Side-chain substitutions in a minibinder against a GntR-type protein

The starting design was a 93-residue minibinder that laid two helices against its target, an HTH gntR-type domain-containing protein from Coriobacteriia. All structures and outcomes here were inferred from computer predictions, and none was measured.

Target sequence: MSALETFALDHTSGLPVWIQIKNRIAYLIGSGAYGPGDRLPTVRALAVDLDISYNTVNRAYMDLEREGYISTRKGRGTFVAERHDLGARTASDSPIELVIDDMIRVCANAGLADDDIVAMVEARLAHRDLMR

Starting binder sequence: SLKKLKKIFYKKGYKIFEKISDKVYKIIIKIAMKKNGDEVDDDFDDDEEEEYYFKYKEDILQHLYILDIMDKIFYKIMNILWNKVKPIILKNQ

Computed backbone of the complex, before any changes:
């Protein structure tokens, strides 16, 4: 709980704020910091803690629920999906894959074609190897 | 530092964007009401907004791409504005 509430948003990152929230929660679930049945903060409480609108947090929760990471029970709150649901859904979905998908989305939104994205990654990897 | 000023600038711009995005989300809910043949509620609070989400979930989700487009436009606008403000900040150092 405190790791999510102390999480810092980066408005300059090029990632929409709701995606940053989604990625953080997905990471906490994938890493085991949030386990099946664990209760998430309410959308309103998290919005107050992060100093952002209800709608922004709710978009993250909506997308996480659609992807099967969390489940909302009317009048009861929002919880990490049960492990059998996560296992069936997460066999190919890791926190690393979510980060990569978001990087691809940011690049595409900036106007890069797929081949340009691949070339950029290859160039960055080559640059890193030269700095070794 | 320039990095700190950029973060403050983008956060302030995001606060303005949030207000617009919140209004668009409420419009998406009203569209879902109308599509289901229900009377459109023009003035609902956060508790009612949450209830309407559960009632109209599938229709609301079909229109969330509009908010994705708005996110893209927001970052393009903020980049343009920052590039105009940055030189002014550097002159005053």
């Amino acid at each position: 709980m405190s790791a999510l509430e102390t999480f810092a948003l980066d408005h300059t990152s090029g990632l929409p704020v709701w995606i940053q929230i989604k990625n953080r929660i997905a990471y906490l679930i994938g890493s085991g910091a949030y386990g099946p049945g664990d209760r998430l903060p309410t959308v309103r409480a998290l919005a107050v803690d992060l100093d952002i609108s209800y709608n922004t947090v709710n978009r993250a929760y909506m997308d996480l629920e659609r992807e099967g990471y969390i489940s909302t029970r009317k009048g009861r709150g929002t919880f990490v999906a049960e492990r059998h649901d996560l296992g069936a859904r997460t066999a190919s979905d890791s926190p690393i894959e979510l980060v990569i998908d978001d990087m691809i989305r940011v690049c595409a939104n900036a106007g890069l074609a797929d081949d340009d994205i691949v070339a950029m990654v290859e160039a960055r990897l080559a640059h890193r190897d030269l700095m070794r | 530092s320039l990095k700190k000023l950029k973060k403050i600038f983008y956060k302030k711009g995001y606060k303005i964007f949030e207000k617009i995005s919140d209004k668009v989300y409420k419009i998406i809910i009203k569209i879902a009401m109308k599509k289901n043949g229900d009377e459109v509620d023009d003035d609902f609070d956060d508790d009612e907004e949450e209830e309407y989400y559960f009632k109209y979930k599938e229709d609301i989700l079909q229109h969330l791409y509009i908010l994705d487009i708005m996110d893209k436009i927001f970052y393009k606008i903020m980049n343009i504005l920052w590039n105009k403000v940055k030189p002014i900040i550097l002159k005053n150092q």

The binder's first helix ran from the target's His11 and Thr12 past its loop at Asp51 to Ser53. The second helix covered the target's Arg59 and Met62 and reached its stretch from Gly14 to Trp18. Each mutant was compared with the working design, meaning the best sequence up to that point.

Glu18His, in the first helix, was predicted to be harmful. The binder's glutamate had rested against the target's Ile52 and Ser53, hydrogen bonding to the Ser53 backbone and to Thr56. With histidine, the model could not place the binder reliably. The largely neutral ring was probably a poor substitute for a carboxylate that accepted hydrogen bonds.

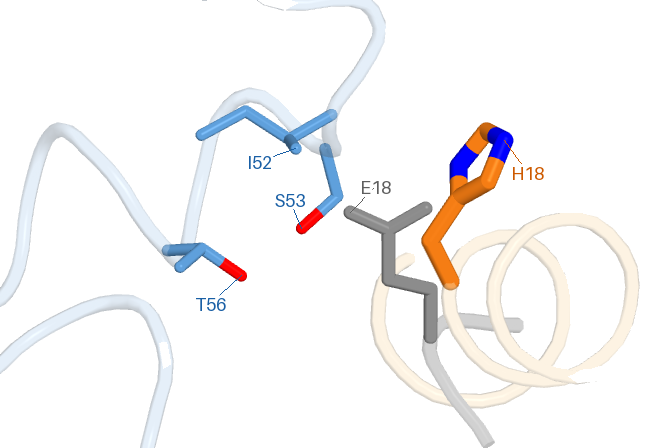
Glu18His beside the target's Ile52, Ser53 and Thr56, with the old side chain gray, the new one orange and target residues blue. Only one of the repeated predictions is pictured each time, with dashes for its possible hydrogen bonds; some don't hold up in repeat predictions, and the text doesn't count them.

Glu18Arg was also a predicted loss, and again no dependable arrangement emerged. Arginine has length, but it donates hydrogen bonds and reverses the charge. Together, these mutants suggested that the site preferred an acidic acceptor, and Glu18 stayed.

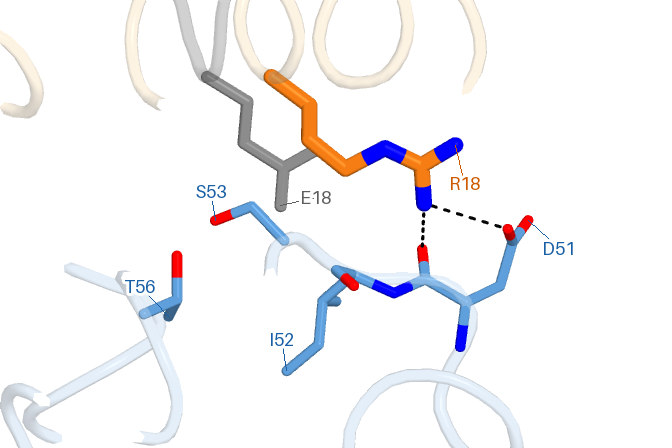
Glu18Arg with the target's Asp51, Ile52, Ser53 and Thr56.

Tyr25Arg, farther along that helix, was predicted to impair binding and was dropped. The tyrosine had lain against the target's Asn55 and Met62 and hydrogen bonded to Asn58. The mutant's placement was uncertain, but a flexible, charged chain may have been unable to replace the flat ring.

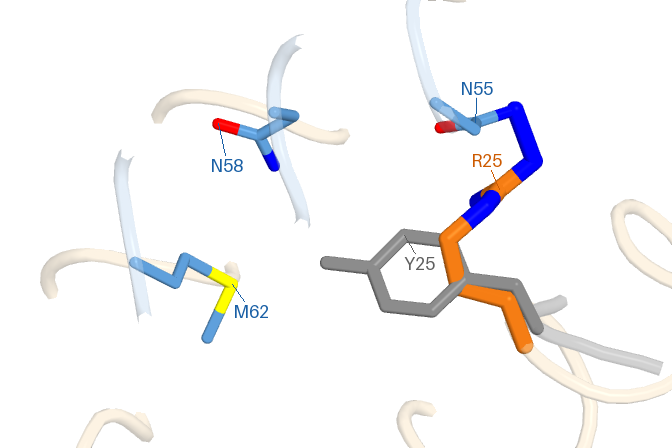
Tyr25Arg near the target's Asn55, Asn58 and Met62.

Lys57Glu, in the second helix, brought a large predicted gain and entered the working design. The lysine had formed a salt bridge with the target's Glu65, whereas the glutamate only grazed Met62. Elsewhere, the binder's Tyr53 gained a hydrogen bond to the target's Asn55 and contact with Asn58, and the backbone of binder Leu64 bonded to target Arg59. The binder's Glu18 lost its bond to Thr56, and its Leu67 left Arg59. The local contacts did not explain the gain, which may have come from a resettling of the interface.

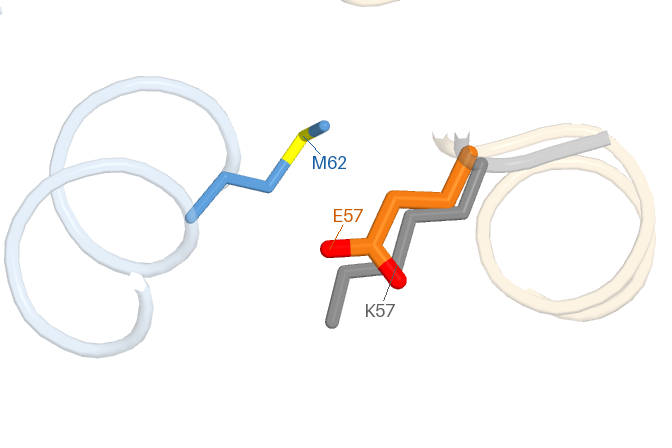
Lys57Glu near the target's Met62, with the old binder laid onto the new pose.

Asp71Trp, also in the second helix, was predicted to be advantageous and was carried forward. In the working design, the aspartate had touched only the target's Pro16. Tryptophan spread across Gly14, Leu15, Pro16 and Trp18 and hydrogen bonded to the Gly14 backbone. The binder's Phe17 also met Trp18, while its Tyr75 shifted from the target's Leu15 to Thr12. A broad ring bearing a hydrogen-bond donor seemed well suited to this largely nonpolar patch with its exposed backbone.

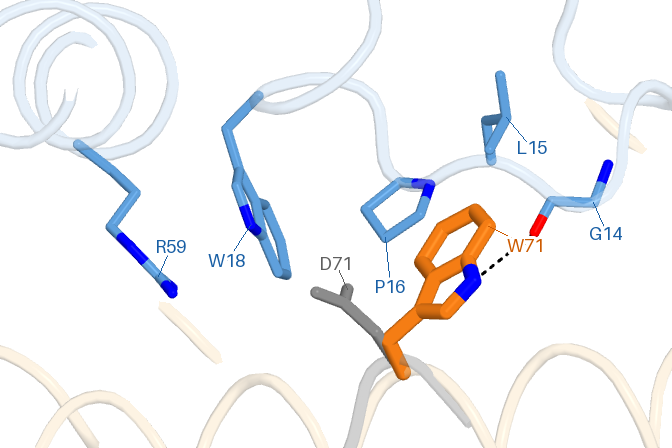
Asp71Trp with the target's Gly14, Leu15, Pro16, Trp18 and Arg59.

Next door, Lys72Asp was predicted to be neutral and was not kept. Neither side chain held a lasting contact with the target, which probably explained why reversing the charge mattered so little.

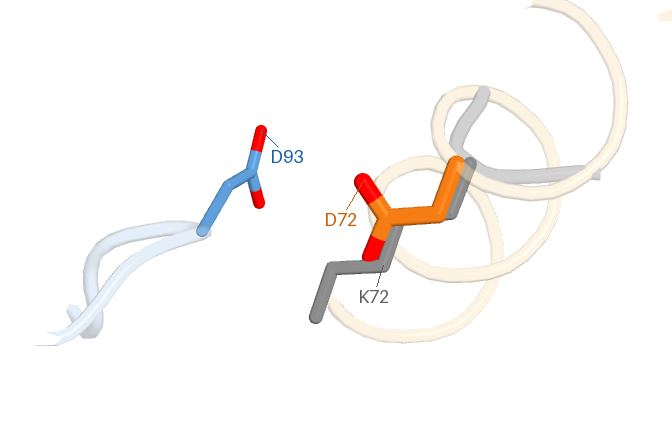
Lys72Asp with the target's Asp93.

Glu58Trp left predicted binding about the same and was set aside. Neither residue at this second-helix position engaged the target consistently, although the binder's Phe54 lost contact with target Thr72. A large ring apparently offered nothing without a surface to meet.

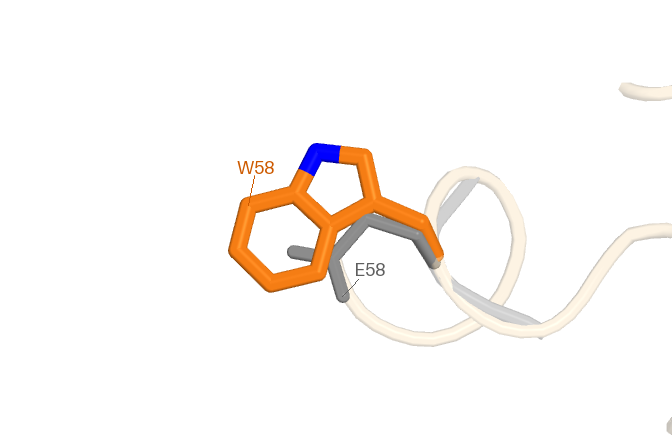
Glu58Trp, with the old binder laid onto the new pose and no target residue close enough to be drawn.

Lys6Glu, early in the first helix, was predicted to be harmless, with no advantage to carry forward. Both residues leaned on the target's Thr12, suggesting that this contact did not depend on charge.

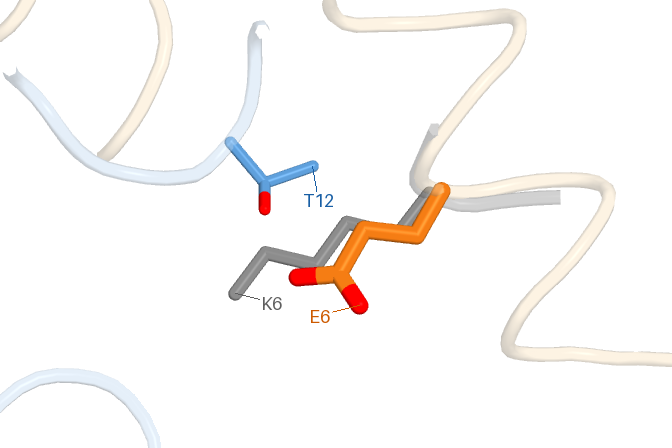
Lys6Glu beside the target's Thr12.

With Glu49Asn, the binder was about as likely to bind, by the model. A faint touch on the target's Asn55 gave way to packing against Tyr54. The exchange seemed an even one, and the second helix retained its glutamate.

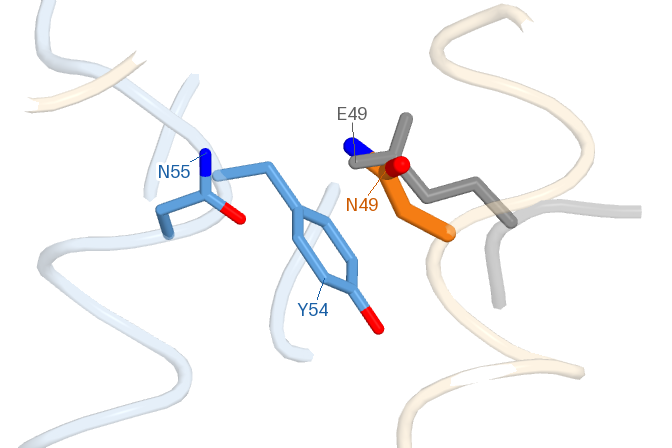
Glu49Asn with the target's Tyr54 and Asn55.

Lys7Asn, in the first helix, was predicted to be tolerated but was not adopted. Lysine had skimmed the target's Thr12, and asparagine brushed Asp10, His11 and Thr12. Such glancing contacts probably contributed little either way.

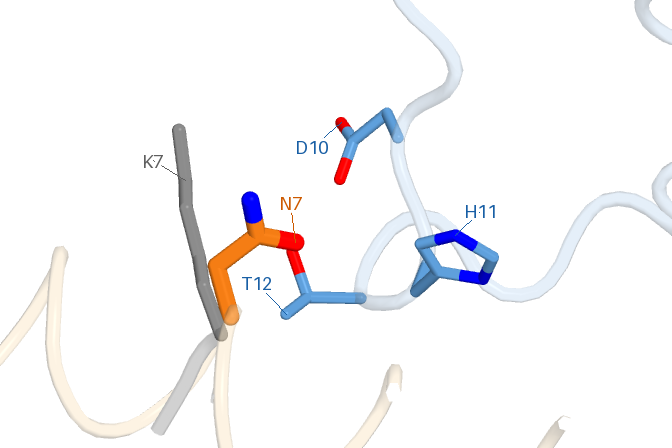
Lys7Asn near the target's Asp10, His11 and Thr12.

Trp71Met produced a large predicted loss, so tryptophan remained. Methionine still reached the target's Pro16 and Trp18 but gave up Gly14, Leu15 and the backbone hydrogen bond. The binder's Phe17 parted from Trp18, and its Tyr75 slid back from Thr12 to Leu15. Being nonpolar was apparently not enough here.

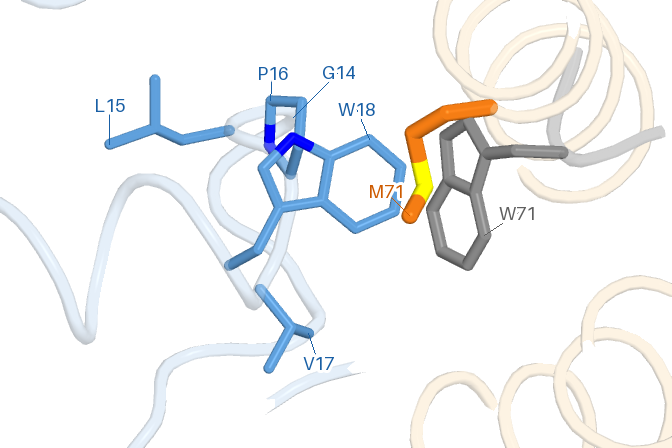
Trp71Met with the target's Gly14, Leu15, Pro16, Val17 and Trp18.

Leu61Met, in the second helix, brought neither a predicted gain nor a loss, and leucine stayed. Methionine preserved the contact with the target's Met62 and added Arg66. Either medium-sized nonpolar chain seemed to serve.

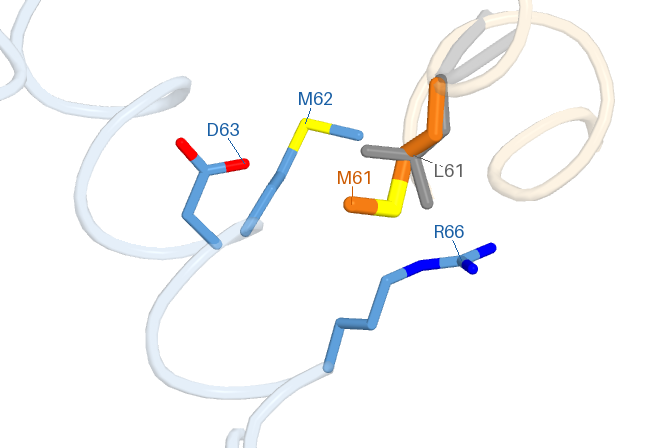
Leu61Met near the target's Met62, Asp63 and Arg66.

Tyr14Phe and Lys72Glu, made together, were predicted to improve binding, and both joined the working design. In the first helix, phenylalanine kept the tyrosine's contacts with the target's His11 and Val17, lost its hydrogen bond to Thr56 and gained Ile52. The binder's Glu18 now bonded to Thr56 and Ser53, and its Lys11 paired with target Asp51. The new Glu72 only brushed the target's Arg105 and Asn109. Removing the hydroxyl may have freed Thr56 for Glu18, but neither substitution was tested alone.

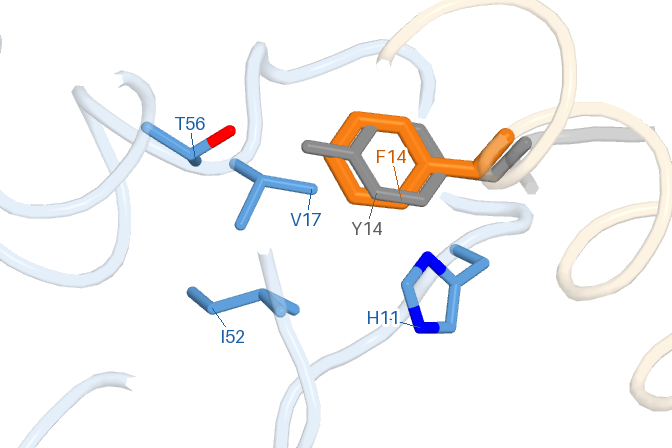
Tyr14Phe with the target's His11, Val17, Ile52 and Thr56.

The pair Trp71Phe and Tyr75Ser was predicted to be severely damaging and was discarded. Between them, the old rings had covered the target's Thr12 through Pro16 and Trp18, with hydrogen bonds to the Thr12 and Gly14 backbone. No trustworthy placement emerged for the mutant. Phenylalanine lacks a donor and serine has little reach, so either or both could have been responsible.

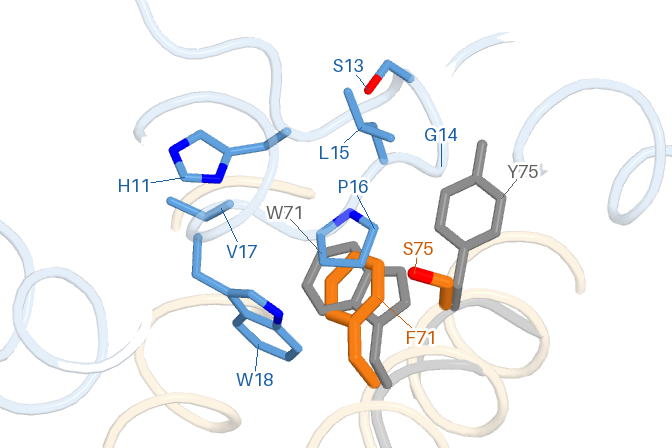
Trp71Phe and Tyr75Ser near the target's His11 and Ser13 through Trp18, with the mutant laid onto the earlier design's pose.

Glu50Asp with Glu72Asn, both in the second helix, was predicted to be harmless, and the working design stood. Aspartate maintained the salt bridge to the target's Arg44 and the packing against Tyr54, adding a hydrogen bond to the latter. Asparagine lost the faint contacts with Arg105 and Asn109. Keeping an acid beside Arg44 may have sufficed, although opposing effects could not be excluded.

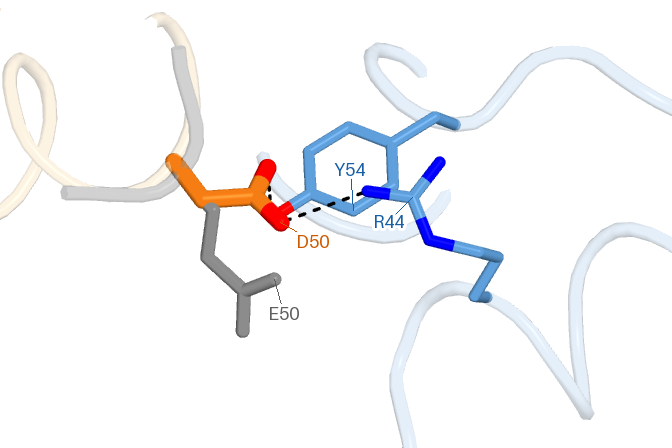
Glu50Asp beside the target's Arg44 and Tyr54.

Leu64Trp, in the second helix, made the design far less likely to bind, by the model, and was rejected. Both side chains sat against the target's Arg59 and Met62. Elsewhere, a few contacts appeared, but the binder's Lys11, Phe17 and Glu49 lost their links to the target's Asp51, Trp18 and Asn55, respectively. The bulky ring may have nudged the helices out of position.

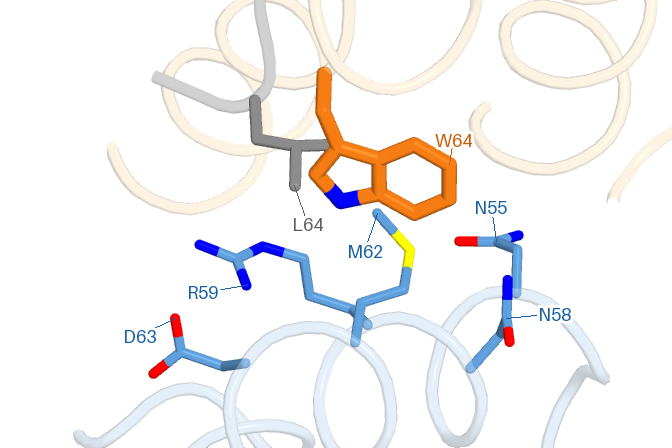
Leu64Trp with the target's Asn55, Asn58, Arg59, Met62 and Asp63.

The best design overall carried Tyr14Phe, Lys57Glu, Asp71Trp and Lys72Glu. It represented a large predicted gain over the start, and its interface was modelled with confidence.

Final binder sequence: SLKKLKKIFYKKGFKIFEKISDKVYKIIIKIAMKKNGDEVDDDFDDDEEEEYYFKYEEDILQHLYILDIMWEIFYKIMNILWNKVKPIILKNQ

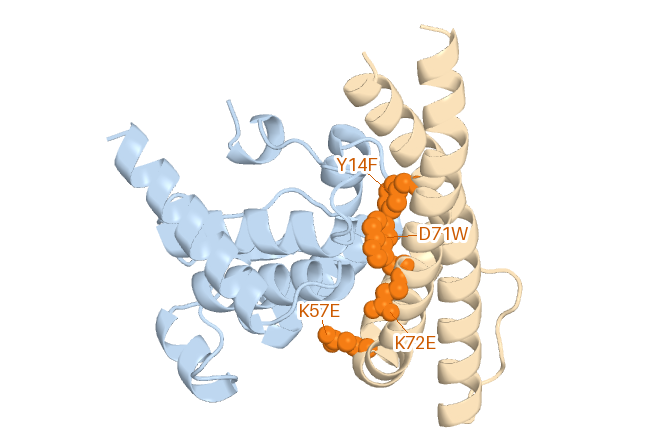
The whole final complex, with the target pale blue, the binder pale orange and side chains that differ from the start as orange spheres.

For this target, the predictions favored tryptophan at binder position 71, covering the target's Gly14 to Trp18 patch and bonding to its backbone, with binder Tyr75 alongside. On the first helix they favored glutamate at 18, facing the target's Ser53 and Thr56, and tyrosine at 25, against Asn55. Phenylalanine at 14 was supported only in company with glutamate at 72. On the second helix they favored modest nonpolar chains at 61 and 64, with either acid at 50 able to meet target Arg44. They also preferred glutamate to lysine at 57, despite the nearby like charge of target Glu65.

The predictions argued against histidine or arginine at binder position 18, arginine at 25, tryptophan's bulk at 64, methionine at 71, and shrinking 71 and 75 together. Substitutions at 6, 7, 49 and 58 offered little predicted benefit or cost.